Sequence changes in a minibinder directed at CpaE

The target is the pilus assembly protein CpaE from Chloroflexota.

Target sequence: MISLDLALQLKDAGLVWHTTLHDFFAIPDRDMDTRVFVLSDMMATMELLRGWPAVVFHGTSEWALDYLLTHEAVWLPTEGQLREKLEAELQVRNGRFHHLTRLDEGYKCELSQADRPLDFAAATASDAYGLALLHLLRQPAPG

Starting binder sequence: SKKEEKKRKIKALQKIITDLYFDYVDHMIDKPENWDSFSKKTQKEKDQATIDFENSLRGLLKELKEIKESN

Predicted starting complex, target first:
Amino acid sequence: MISLDLALQLKDAGLVWHTTLHDFFAIPDRDMDTRVFVLSDMMATMELLRGWPAVVFHGTSEWALDYLLTHEAVWLPTEGQLREKLEAELQVRNGRFHHLTRLDEGYKCELSQADRPLDFAAATASDAYGLALLHLLRQPAPG
Amino acid sequence: SKKEEKKRKIKALQKIITDLYFDYVDHMIDKPENWDSFSKKTQKEKDQATIDFENSLRGLLKELKEIKESN
């Protein structure tokens, strides 16, 4: 699982959450920032409230929330989702993904931009992909 | 009383639903402390866990609705 701090940095850098069934998310600033939630078709459902994307909670009063707007949440992309976003971002920036390498204590994500090699190391594969994606998103828009 | 028994049943069921939801999330996420266990699960096993979760949740939410609507 991507770390919450890195997910927040990705959001601030412009990573957009297009909600899909079974996506994971966190709710910062609500005494729930250590909890992971999942979108479902029965409990934490995707809805529009007056045209705004929202998550609506059903079936429990023990959570202090009936709903929240999706921009108030933080998408926690999976390792596969991070890899897909990274490769898509590289494609529009004329970069290339090379590989993810297992180290003694972590992972290293290796890529290139304009034939210059770059790598990003983290304790988890998700965070290695996330650091690489963050680096790209903090650059000026391509084009 | 019947009203107190109904409230007690609703609260008990809501707790079961909440525990099921977060147990499912914990089962499905790749936390660093359970990486070996998570990385050994096949996609088929993950899909089955999702089916089981959804079936259980659907039944519990139906039961909750029926209790709330009973006299």

Nothing here is measured in the laboratory: all structures and all effects on binding are model predictions.

Mutant 1. V25D is predicted to bind far more weakly than the starting design, which serves as the template. Binder Val25, in the first helix, rests against target Phe24, Val36 and Val38, and with aspartate in its place the model finds no reliable binding arrangement. The likely cause is the cost of removing a carboxylate from water and placing it among nonpolar side chains.

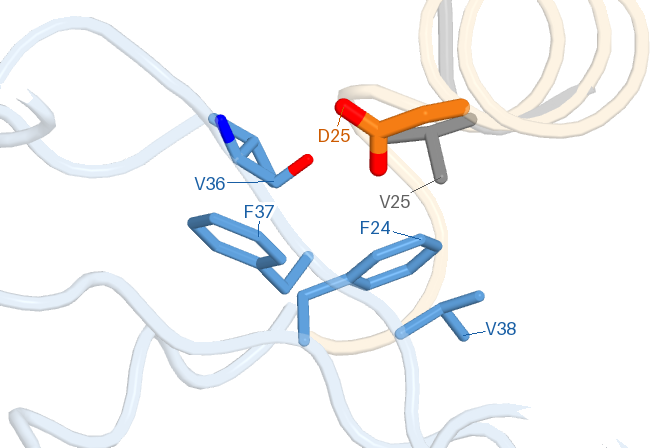
V25D laid onto the template's pose near target Phe24, Val36, Phe37 and Val38, with the old side chain gray, the new one orange and target residues blue. Only one of the repeated predictions is pictured each time, with dashes for its possible hydrogen bonds; the text goes by what most predictions agree on, which may be fewer bonds.

Mutant 2. I17P+F22Y is predicted to be strongly deleterious. In the template's first helix, Ile17 contacts target Met43, and Phe22 lies against target Arg35, Phe37 and Trp63. The mutant cannot be placed on the target with confidence. Proline lacks the backbone NH needed for helical hydrogen bonding and is the more obvious suspect, but the pair does not separate its effect from that of the added tyrosine hydroxyl.

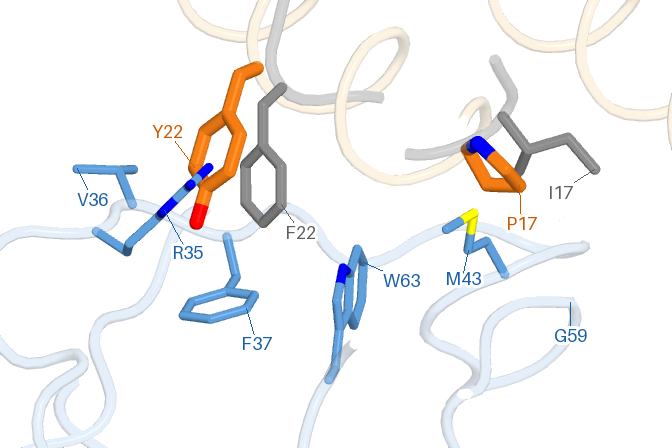
I17P+F22Y laid onto the template's pose, with target Arg35, Phe37, Met43 and Trp63 among the residues drawn.

Mutant 3. With I29M+L64A, predicted affinity falls. Methionine at binder position 29 keeps the isoleucine's contacts with target Met1, Phe24 and Val36, whereas alanine at position 64, in the second helix, gives up the leucine's contact with target Gly59. Binder Gln14 also moves from target Thr60 to Glu62, and new contacts elsewhere fail to compensate. Shortening Leu64 may remove support from this end of the interface, although the more flexible methionine could also contribute.

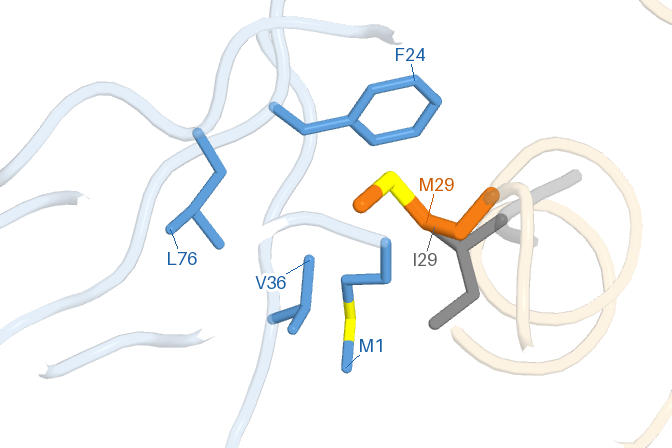
The I29M change beside target Met1, Phe24, Val36 and Leu76.

Mutant 4. I67L is predicted to be neutral, and the template is retained. Neither residue makes a lasting contact with the target from this position near the end of the second helix. Exchanging one aliphatic isomer for another probably leaves the binding surface undisturbed.

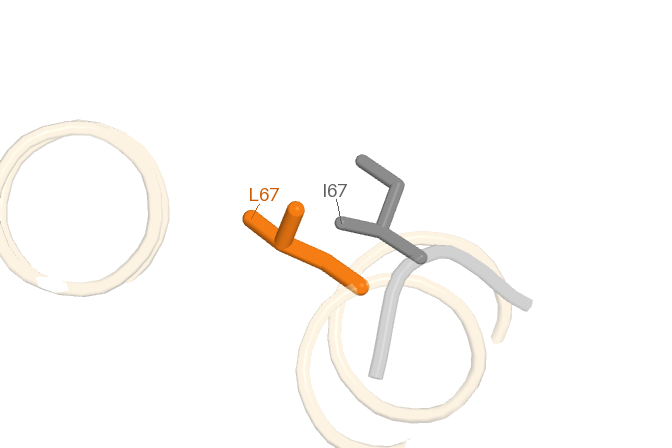
I67L, with no target residue close enough to be drawn.

Mutant 5. F53Y is inferior to the template by the score. Binder Phe53, in the second helix, has no persistent target contact, and the tyrosine only grazes target Met43. Meanwhile, binder Leu57 loses its contact with target Met43, and binder Leu61 its contact with target Met42. In this background the hydroxyl may shift how the helix sits on the two methionines, though that link is an inference.

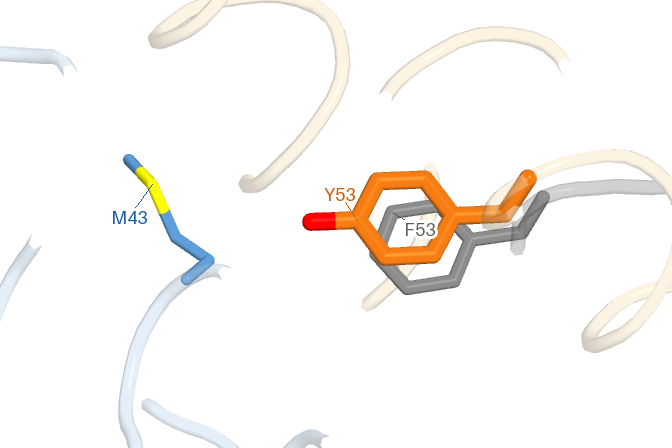
F53Y near target Met43.

Mutant 6. Predicted affinity is lower for V25R. The arginine keeps the valine's contacts with target Val36 and Val38 and forms a hydrogen bond to the Val36 backbone, but it no longer touches target Phe24. Binder Tyr24 and Met28 gain contacts with target His22, while binder Asp30 loses its backbone hydrogen bond to target Met1. Arginine's long aliphatic stem may explain why it is less damaging than aspartate, yet neither charged residue matches valine on this nonpolar patch.

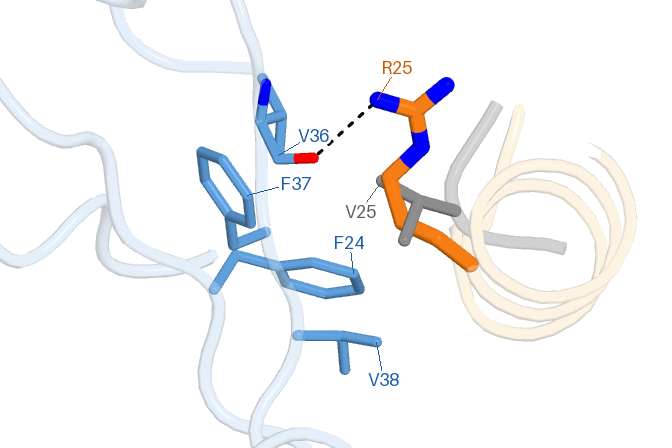
V25R among target Phe24, Val36, Phe37 and Val38.

Mutant 7. K15F is predicted to be deleterious. Binder Lys15, in the first helix, makes only a glancing contact with target Glu62, and phenylalanine finds no stable partner on the target. The contact between binder Ile29 and target Val36 also disappears. The change plausibly trades a weak electrostatic attraction for a hydrophobic ring that the target does not cover.

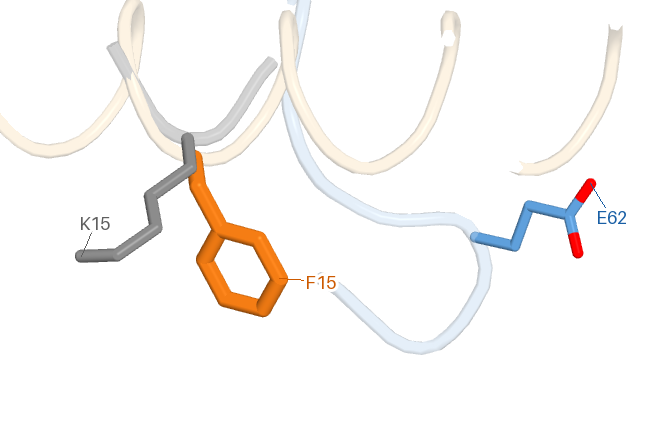
K15F near target Glu62.

Mutant 8. Y21W+L57V is predicted to bind more weakly. Binder Tyr21 lies against target Phe37, Val38, Met43 and Trp63 and forms a hydrogen bond to the Val38 backbone. Tryptophan keeps these interactions and also reaches target Ala44, Phe57 and Thr60. In the second helix, valine at position 57 retains the leucine's contact with target Met43 but not with Met42. The broader footprint of the indole thus brings no net gain in this pair. It may crowd the site, or the shorter, less helix-friendly valine may outweigh any benefit.

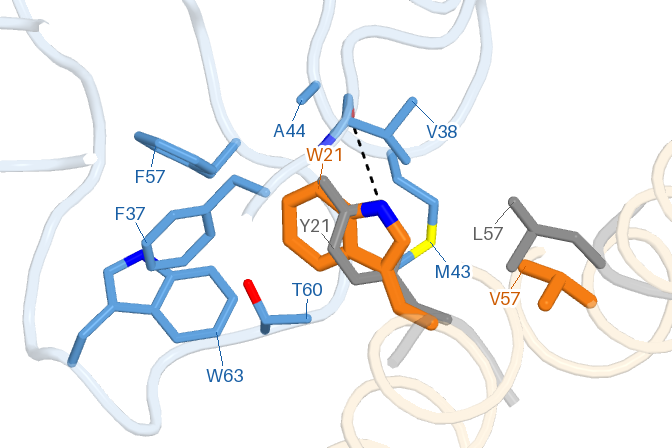
Y21W+L57V with target Phe37, Val38, Met43, Ala44, Phe57, Thr60 and Trp63.

Mutant 9. K9R leaves predicted affinity essentially unchanged and is not adopted. Position 9 lies early in the binder's first helix, where neither side chain engages the target consistently. Both are long and positively charged, which probably accounts for their equivalence.

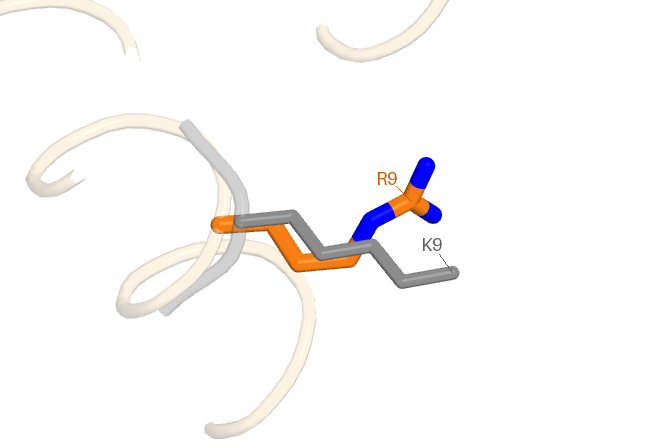
K9R, with no target residue within drawing range.

Mutant 10. For Y21Q+L57F, predicted affinity falls sharply. The template's Tyr21 and Leu57 approach target Met43 from different helices, and with both replaced no dependable complex emerges. Glutamine can form hydrogen bonds but offers no ring to lay against target Phe37, Val38 and Trp63, while phenylalanine may be too bulky beside target Met42 and Met43. Either change, or both, could be responsible.

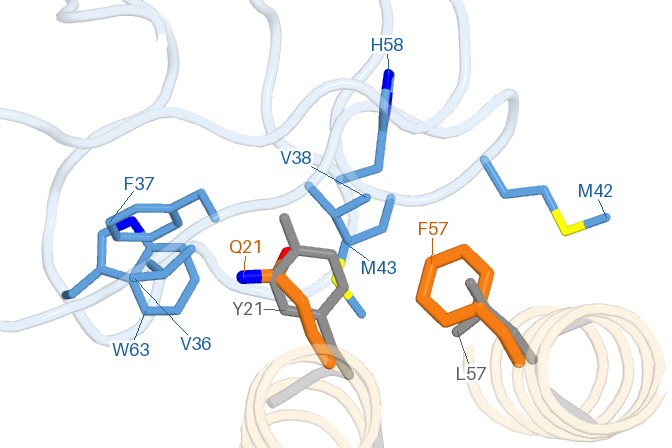
Y21Q+L57F with target Phe37, Val38, Met42, Met43 and Trp63 among the residues drawn.

Mutant 11. L57M is about level with the template by the score and is not carried forward. The methionine remains against target Met42 but lacks the leucine's contact with Met43. That contact therefore appears dispensable when a flexible, nonpolar side chain of similar size fills the position.

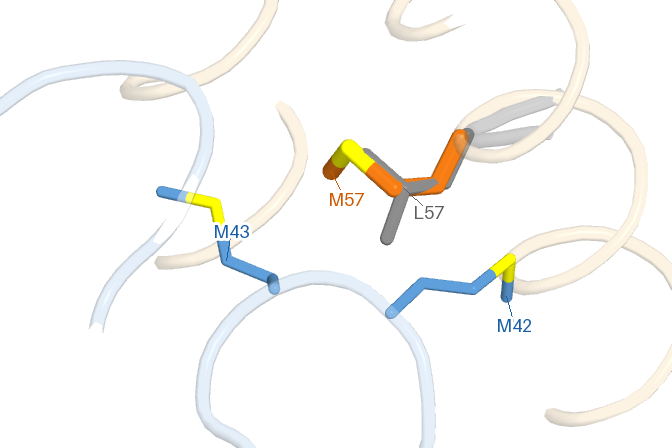
L57M beside target Met42 and Met43.

Mutant 12. Predicted affinity is much lower for I17F. Binder Ile17 fits against target Met43, whereas the phenylalanine mutant has no well-defined position on the target. Because both residues are hydrophobic, shape is the likelier explanation: the space may accept a branched aliphatic side chain but not a larger, rigid ring.

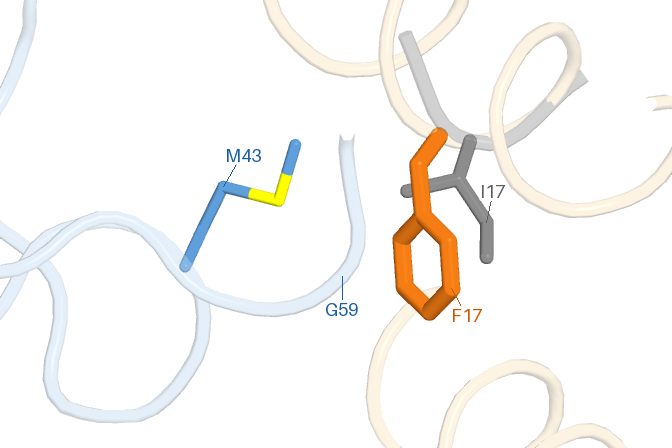
I17F near target Met43 and Gly59.

Mutant 13. D30L is predicted to bind more weakly than the template. Binder Asp30 forms a backbone-to-backbone hydrogen bond with target Met1 and sits near the similarly charged target Glu79. Leucine removes that potential repulsion, but the hydrogen bond goes too, leaving only slight contact with Met1. Binder Gln14 also leaves target Thr60. Leucine may be poorly suited to this edge of the interface, though the contacts do not establish why.

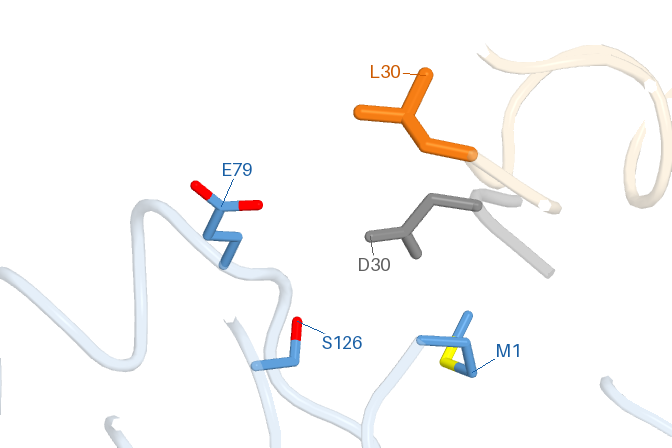
D30L near target Met1, Glu79 and Ser126.

Mutant 14. A49K is predicted to bind far more tightly and becomes the new template. Neither alanine nor lysine at this second-helix position holds a steady contact with the target. The differences appear in the first helix, where binder Tyr24 gains target Met42, Val25 exchanges target Phe24 for Phe37, and Met28 gains target His22. Binder Asp30 moves away from target Glu79 and loses its hydrogen bond to target Met1, so that bond is evidently not essential. The lysine may act indirectly, through the binder's conformation or its attraction to an acidic target, but no direct contact explains the gain.

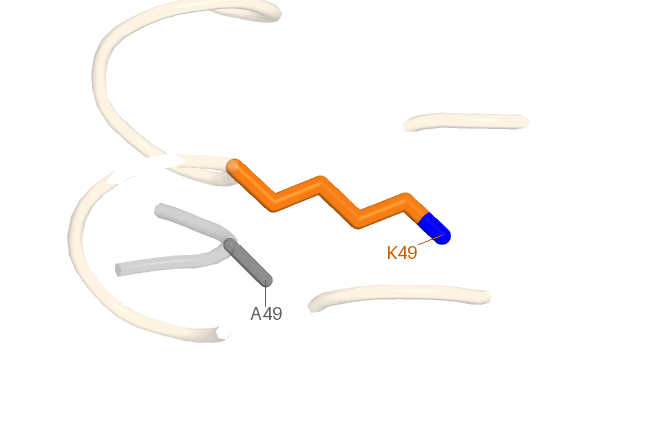
A49K, with no target residue near enough to be shown.

Mutant 15. P32A+F53Y is predicted to be beneficial relative to the A49K template, and both changes are carried forward. Binder Pro32 only brushes target Phe24 and Thr78, whereas alanine settles against Phe24, and the adjacent binder Glu33 gains a contact with target Met1. Position 53 has no persistent target contact before or after. Removing proline may let the end of the first helix lie closer to the target. F53Y alone was unfavorable, which makes P32A the likelier contributor, but that comparison lacked Lys49, so neither change can be credited with certainty.

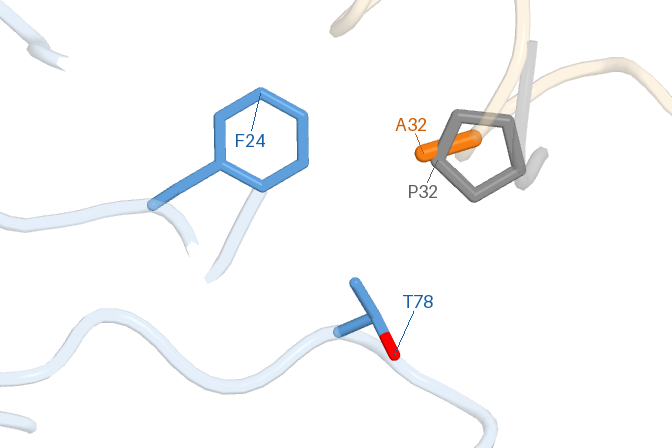
The P32A change beside target Phe24 and Thr78.

Mutant 16. K11N has no appreciable effect on predicted affinity, and the template stands. Neither lysine nor asparagine at this first-helix position stays in contact with the target. The positive charge here appears unnecessary, at least when another polar residue replaces it.

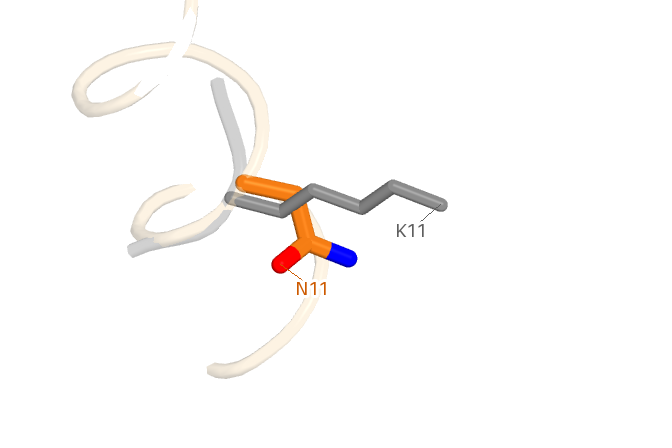
K11N, with no target residue close enough to appear.

The best design overall is mutant 15, which carries P32A+A49K+F53Y. It is predicted to bind far more tightly than the starting design, and its interface is modelled with confidence.

Final binder sequence: SKKEEKKRKIKALQKIITDLYFDYVDHMIDKAENWDSFSKKTQKEKDQKTIDYENSLRGLLKELKEIKESN

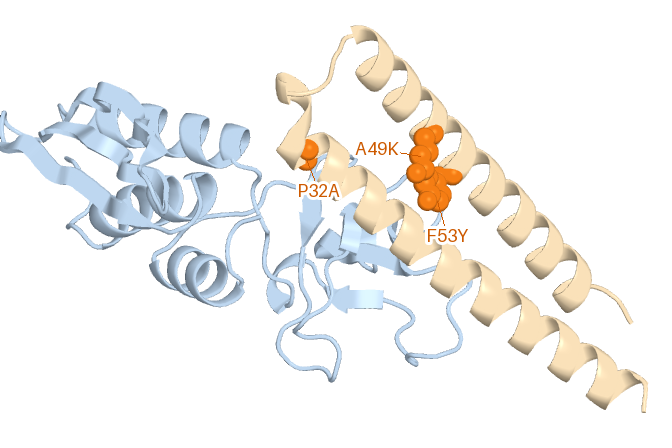
The final complex, with the target pale blue, the binder pale orange and the side chains that differ from the start shown as orange spheres.

The predictions favor a binder that covers the target's nonpolar surface with closely fitting side chains. On the first helix, they favor aliphatic Ile17 against target Met43 and compact Val25 against target Val36, Phe37 and Val38. Aromatic Tyr21, which hydrogen-bonds to the target Val38 backbone, and Phe22, against target Arg35, Phe37 and Trp63, are retained, though neither was changed alone. Binder Met28, Ile29 and Ala32 cover target Phe24.

On the second helix, leucine or methionine suits position 57 beside target Met42, with Leu61 and Leu64 continuing the nonpolar surface toward target Gly59. In the final model, binder Glu54 hydrogen-bonds to target His22, Arg58 forms a salt bridge with target Asp41, and Glu33 hydrogen-bonds to the target Met1 backbone. Lysine is strongly favored over alanine at binder position 49 despite lacking a steady target contact, while positions 9, 11 and 67 tolerate the similar residues tried. The predictions disfavor charge at position 25, phenylalanine and probably proline at position 17, and the hydrophobic replacements tried for Lys15 and Asp30.